# Substitutions in a minibinder against an archaeal DUF2240 family protein

The binder covered a mostly helical surface of its target, an archaeal DUF2240 family protein, where a hydrophobic patch was bordered by charged side chains and a short loop. Helix 1 of the 87-residue starting design lay across the patch, while a loop and helices 2 and 4 met its edges.

Target sequence: MTSELEVALAQVFAKKGKGELAEKEFVFAASFDLRWFTPKEAQRLLDIGIESELLVLDGDKVKPTFDHRSVKAPSGYKPSPELLRSPTRPKGMFLKLVDKISAEKEVPAKKVISEVNTIQDRMGVETEVAVLIVARSYGIDVGKYLDEIEEGIATRYKKK

Starting binder: SEEEEEQDRVLHAAIRLFLIHLLDTFDDMIEEGLAADPDVDPMEVVRQRFLKSRKMRRFFEENRGMSGEEAHNFALRVAQGPEGLAQ

Backbone model:
Amino acid sequence: MTSELEVALAQVFAKKGKGELAEKEFVFAASFDLRWFTPKEAQRLLDIGIESELLVLDGDKVKPTFDHRSVKAPSGYKPSPELLRSPTRPKGMFLKLVDKISAEKEVPAKKVISEVNTIQDRMGVETEVAVLIVARSYGIDVGKYLDEIEEGIATRYKKK
Amino acid sequence: SEEEEEQDRVLHAAIRLFLIHLLDTFDDMIEEGLAADPDVDPMEVVRQRFLKSRKMRRFFEENRGMSGEEAHNFALRVAQGPEGLAQ
Repeated sequence: MTSELEVALAQVFAKKGKGELAEKEFVFAASFDLRWFTPKEAQRLLDIGIESELLVLDGDKVKPTFDHRSVKAPSGYKPSPELLRSPTRPKGMFLKLVDKISAEKEVPAKKVISEVNTIQDRMGVETEVAVLIVARSYGIDVGKYLDEIEEGIATRYKKK
Repeated sequence: SEEEEEQDRVLHAAIRLFLIHLLDTFDDMIEEGLAADPDVDPMEVVRQRFLKSRKMRRFFEENRGMSGEEAHNFALRVAQGPEGLAQ
């Protein structure tokens, strides 16, 4: 399953037709070329991508860490403003757990994500719940992540 | 208020109980050889075992005023979130 952040980042690189961009090129593409954001907001998107480890700085160039060329976007895609207001940190709980599984069990992260997608498809649960199930199936202690997920669910439920 | 805080505490407990139920059921399915079986619907197993659980029934009846099936449907909705897949 591809996150909205991955879709947005992939579209920036697709707009320029490049696998890597200078930081200023990224900002210009997301702001002036795509007309999604102001330059300040485009910088925010770049920062979020780096903090989430979906982008990496290599010298003065920014590169995706994922297969961005295979990511599809709906016709006329424009990211939600909520994307920039997400409390997502470098490695939100999903990526932290994927990387933990991958490192501890010596399994490619791509395989772990595939397993998460399978569980989500079969059970219809949120991505964070699905990754929790997969982590536990690998024998990883998920107690502290369970607290985080519980709080997130409760917060969403009370808002509606 | 004290009443709002108590209802919030009960909500958190309900969510945690269901998440633990999901995790424990899926672990059991793995040990029973059911997790990989394409003919098995994992959520139906979760539902059946939820309905048989005296602990779940008692908690939800006493604290949420819900019957067993109502309690399961509530817990399912919270676990599926706003993206409620397939429906």

All structures and outcomes here were computed, and none was measured. Each step was made on, and compared with, the best design so far, called the reference.

## Step 1: L23M and F26Y

In binder helix 1, L23 lay against target L132, I133 and R136, and F26 against target I119, M123 and I133. The sequence containing both substitutions was predicted to bind more tightly and became the reference.

M23 additionally reached target L146, while Y26 lost target M123 and binder I30 lost target S137. Flexible methionine may have fitted the patch better, but neither substitution was tried alone.

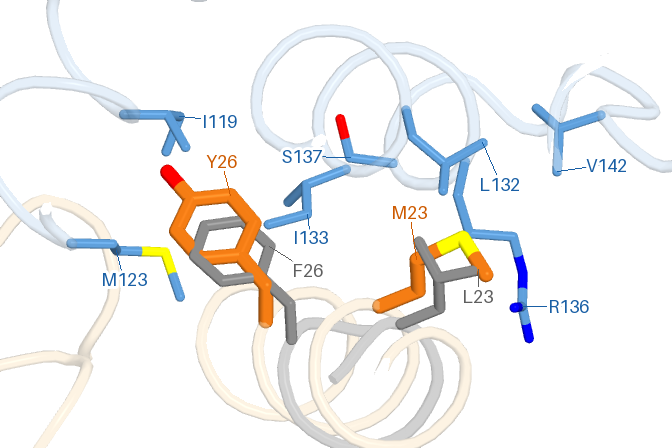
L23M and F26Y, with old side chains gray, new ones orange and target residues, including I119, I133 and R136, blue. Only one of the repeated predictions is pictured each time, with dashes for its possible hydrogen bonds; the text follows the consensus of the predictions, so the two can differ.

## Step 2: V40T

The binder's loop residue V40 made a backbone hydrogen bond to target R122. The prediction for V40T was essentially unchanged binding, and the reference stayed.

T40 kept the bond, which probably depended little on the side chain.

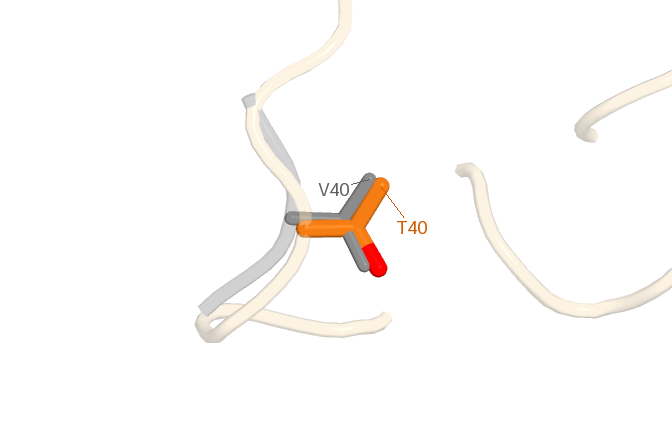
V40T, with no target residue near enough to draw.

## Step 3: L19P

L19, in binder helix 1, sat among target V129, L132, L146 and I153. With proline there, the binder was modelled to bind far more weakly than the reference and was dropped.

No reliable bound structure emerged. Proline lacks the amide hydrogen that a helix needs, so it probably distorted helix 1 while also removing a hydrophobic anchor.

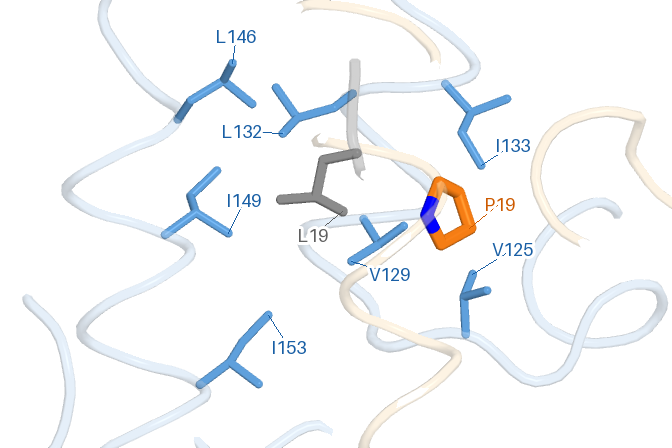
L19P beside target V129, L132, L146 and I153.

## Step 4: L11M and M23N

On binder helix 1, L11 touched target A154, Y157 and K158, and M23 touched target L132, I133, R136 and L146. Given L11M and M23N, the variant was expected to fall far short of the reference, which was retained.

Its placement on the target was uncertain. Polar asparagine in a hydrophobic site seemed the likelier cause, although L11M could have contributed.

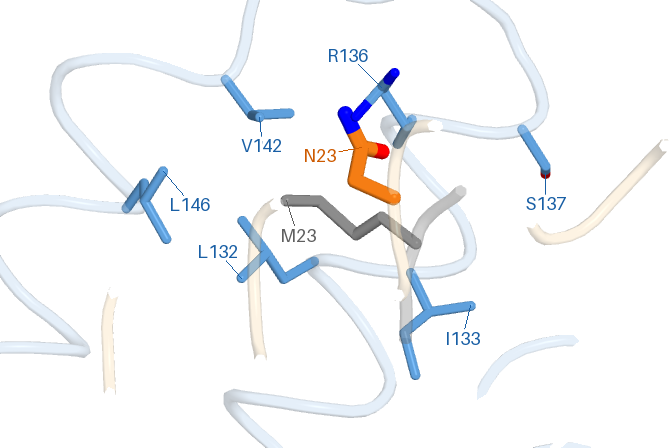
M23N, overlaid on the reference pose, with target L132, I133, R136 and L146.

## Step 5: R16N and D24G

In binder helix 1, R16 touched target L146 and formed salt bridges with target D147 and E150, while D24 paired with target R136. With both substitutions made, predicted binding was severely compromised, and neither was kept.

The complex could not be modelled with confidence. Losing the charge pairs was a plausible cause, and glycine may also have loosened the helix.

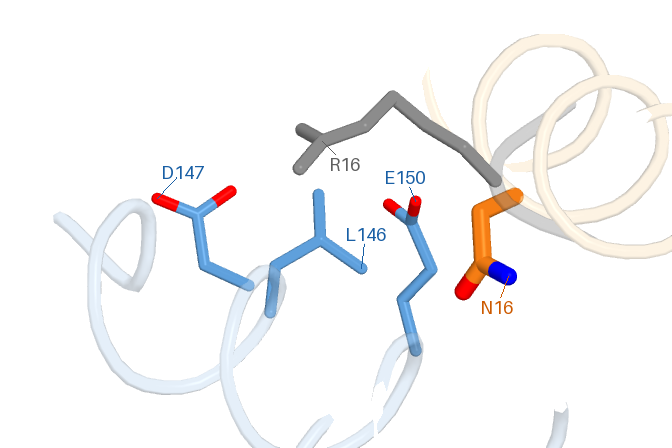
R16N, overlaid on the reference pose, with target L146, D147 and E150.

## Step 6: L85R

L85, in binder helix 5, rested on target Y157. When L85R was assessed, the binder was predicted to perform like the reference, which stayed.

R85 found no lasting partner, while binder M23 gained target V142. The leucine contact apparently contributed little.

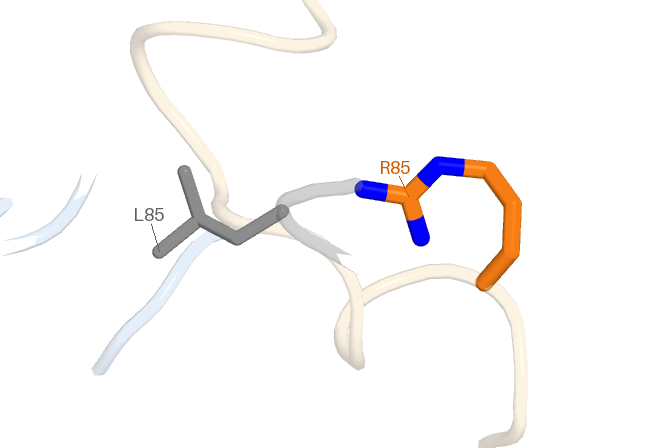
L85R, with the earlier binder overlaid on the new pose and no target residue in drawing range.

## Step 7: D8S and V40K

Binder D8, in helix 1, formed a salt bridge with target K158, and loop residue V40 had its backbone bond to target R122. The sequence containing D8S and V40K bound with about the same computed tightness and was not adopted.

S8 hydrogen-bonded to target K158, perhaps making up for the salt bridge, and K40 preserved the backbone bond.

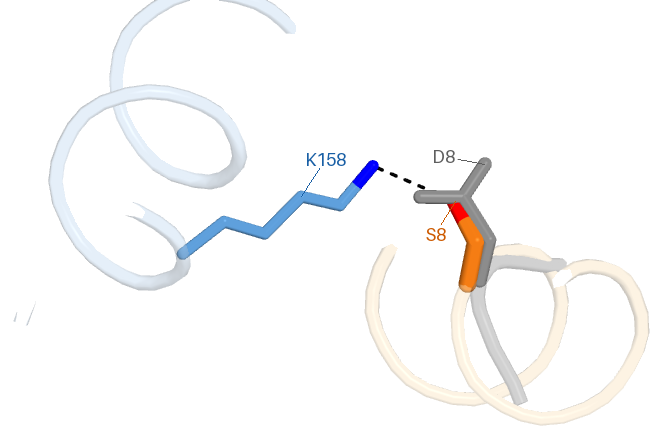
D8S beside target K158.

## Step 8: L85D and A86V

In binder helix 5, L85 contacted target Y157, and A86 only grazed target K160. The predicted call for this pair was no real effect on binding, so the reference stood.

Neither new residue held a steady contact, again suggesting that this end of the binder mattered little.

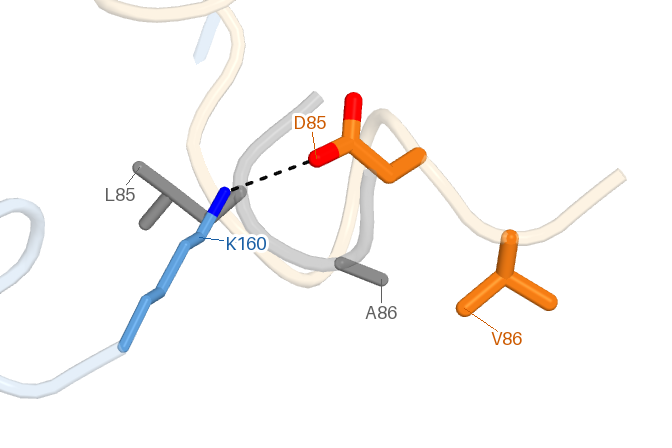
L85D and A86V near target K160, with the earlier binder overlaid on the new pose.

## Step 9: I15W and L19Y

In binder helix 1, I15 met target E150, I153 and A154, and L19 met target V129, L132, L146 and I153. On evaluation, the variant was predicted to bind far more weakly than the reference and was discarded.

Both rings reached target I149, but W15 lost target A154. Further away, binder L11 lost target K158, and binder D37 lost its backbone bond to target R122. The added bulk may have shifted the binder out of a close fit.

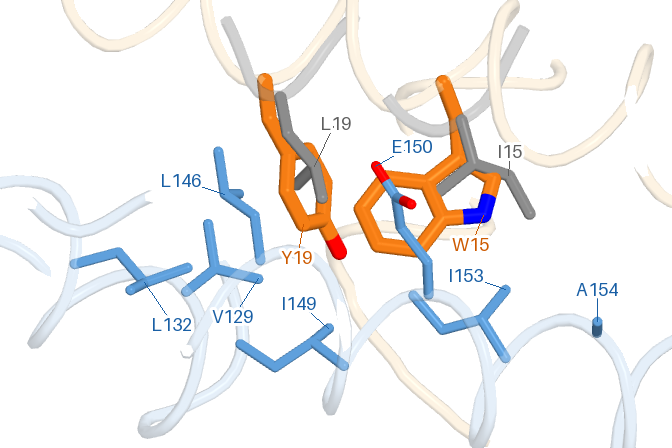
I15W and L19Y among target V129, L146, I149, E150 and I153.

## Step 10: R16M and D24S

Binder R16 paired with target D147 and E150, and binder D24 with target R136. Given methionine and serine at these helix 1 positions, binding was expected to fall far below that of the reference, which remained.

No dependable pose was found. Since this pair contained no glycine, lost charge became the simpler explanation for step 5 too, although the two positions were never separated.

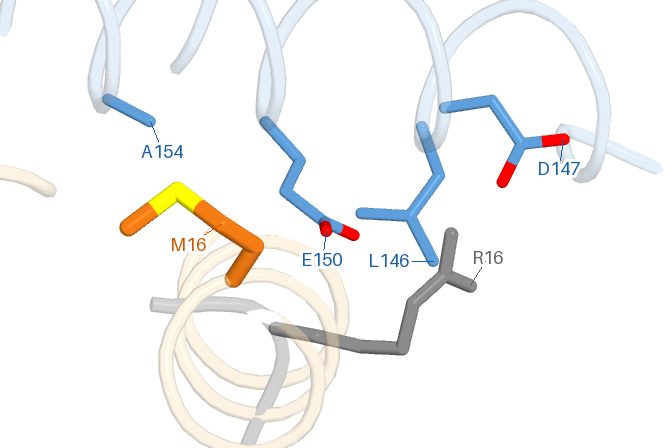
R16M, overlaid on the reference pose, with target L146, D147 and E150.

## Step 11: V40T and P42L

The binder's V40 bonded through the backbone to target R122, and P42, in helix 2, lay against target R122 and M123. With V40T and P42L made, modelled binding improved, and this variant became the reference.

Both positions kept their partners, and binder Y26 gained target S137. Because V40T alone had been neutral, P42L probably supplied the gain. Leucine may have fitted target M123 better or relaxed the backbone.

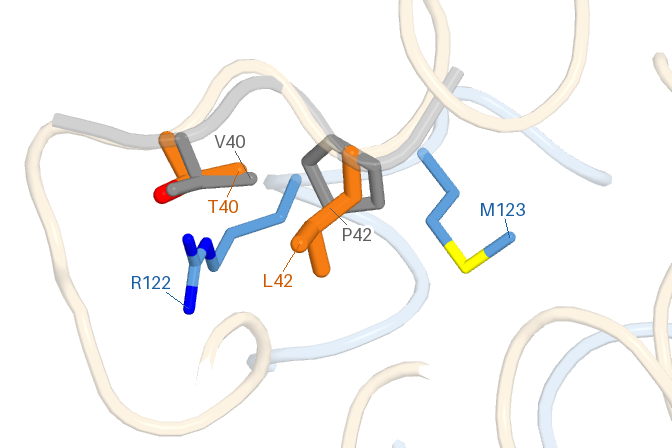
V40T and P42L beside target R122 and M123.

## Step 12: D27N

D27, in binder helix 1, formed a salt bridge with target R136. Assessed with asparagine there, the binder performed like the reference in the predictions, and D27 was retained.

N27 merely brushed target R136 and S137. The bridge seemed dispensable, perhaps because binder D24 paired with the same arginine.

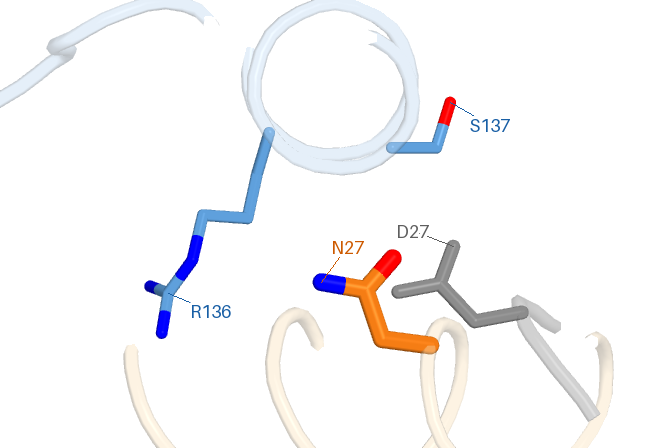
D27N beside target R136 and S137.

## Step 13: V78L

V78, in binder helix 4, touched target I153 and Y157. The sequence containing V78L was computed to bind more tightly and became the reference.

L78 kept those partners and added a backbone hydrogen bond to target R156, which binder P82 now also touched. The longer side chain may have seated this region more favorably against the target helix.

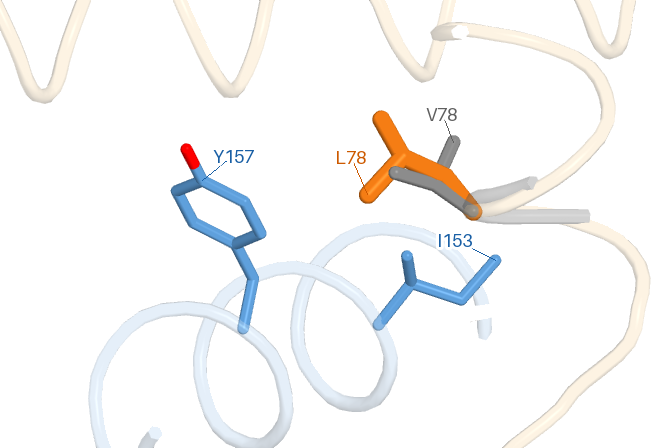
V78L beside target I153 and Y157.

## Step 14: G81A

The binder's loop residue G81 skimmed target E126 and R156. The prediction for G81A was no appreciable change in binding, and it was not carried forward.

A81 only grazed target E126. Binder A79 gained target V129 while binder L85 lost target R156 and Y157, changes that may have been minor or offsetting.

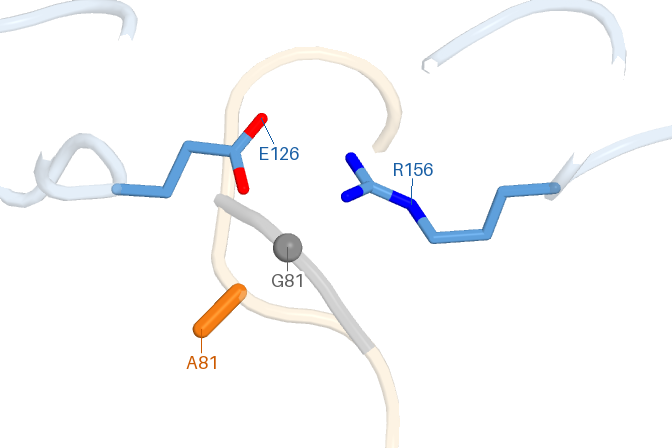
G81A near target E126 and R156.

## Step 15: M43D

M43, in binder helix 2, leaned on target M123. Evaluated with M43D, the binder was predicted to bind about as strongly as the reference, which stayed.

D43 still touched target M123 and added a hydrogen bond between its backbone and that of target R122, possibly compensating for the lost hydrophobic surface.

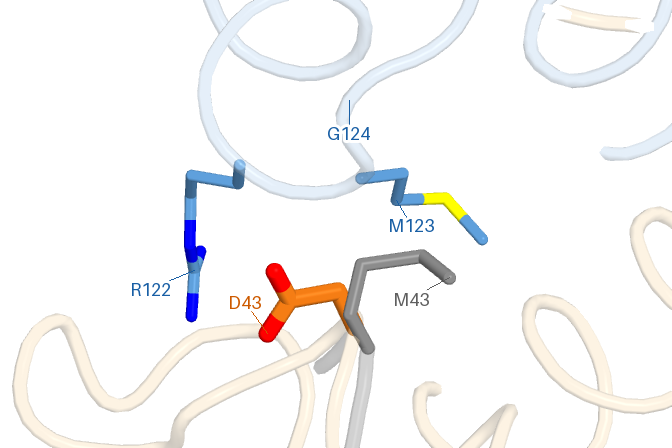
M43D beside target R122, M123 and G124.

## Step 16: Y26F and A79L

Binder Y26, in helix 1, contacted target I119, I133 and S137, and A79, in helix 4, shared a backbone hydrogen bond with target E126. Given Y26F and A79L, the variant was expected to fall short of the reference and was set aside.

Both positions kept their contacts, and L79 added target V129, but binder L19 lost target L132 and binder L78 lost target I153. The larger residue at 79 may have displaced its neighbors, although the missing tyrosine hydroxyl could also have mattered.

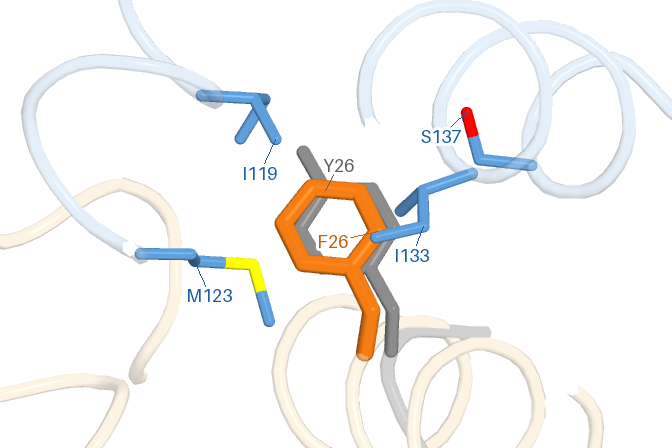
Y26F among target I119, M123, I133 and S137.

## Step 17: R64M and Q80F

Binder R64, in helix 3, scarcely reached target Y157, and Q80, in helix 4, hydrogen-bonded to the backbone of target G124. With both substitutions made, predicted binding was compromised, and the reference stood.

M64 had no stable contact, and F80 lay against target G124 and V125. Binder A79 lost its bond to target E126, and binder L19 and L78 lost target L132 and I153, respectively. A ring unable to hydrogen-bond like glutamine may have suited this loop poorly, but its effect was not isolated.

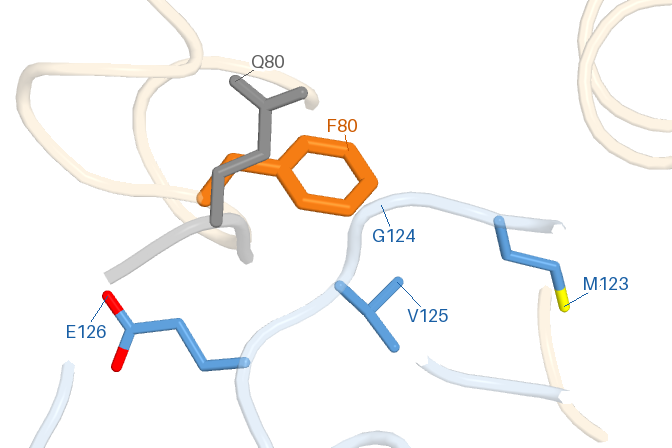
Q80F beside target M123, G124, V125 and E126.

## The design with L23M, F26Y, V40T, P42L and V78L

The best design came from step 13. It was predicted to bind far better than the start, with a confidently modelled interface.

Final binder: SEEEEEQDRVLHAAIRLFLIHLMDTYDDMIEEGLAADPDTDLMEVVRQRFLKSRKMRRFFEENRGMSGEEAHNFALRLAQGPEGLAQ

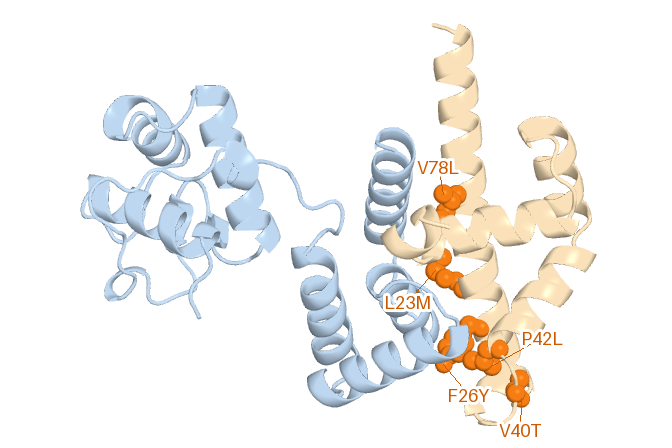
The final complex, with the target pale blue, the binder pale orange and the substituted side chains as orange spheres.

## What this target wanted from a binder

The predictions favored an intact helix 1 with medium-sized hydrophobic side chains at binder positions 11, 15, 19 and 23, covering the patch around target I133, L146 and I153. An aromatic residue, tyrosine in the best design, adjoined them at 26. They also favored keeping binder R16 opposite target D147 and E150, together with binder D24 opposite target R136.

At the edges, leucine was favored at binder position 78 and probably at 42, with small A79 and polar Q80 hydrogen-bonding to the target loop. Binder positions 8, 27, 40, 43, 81, 85 and 86 tolerated the substitutions tried.

The predictions disfavored proline at binder position 19. From paired substitutions only, they also argued against large rings at 15 and 19, a polar residue at 23, removing the charges at 16 and 24, and bulky hydrophobic residues at 79 or 80.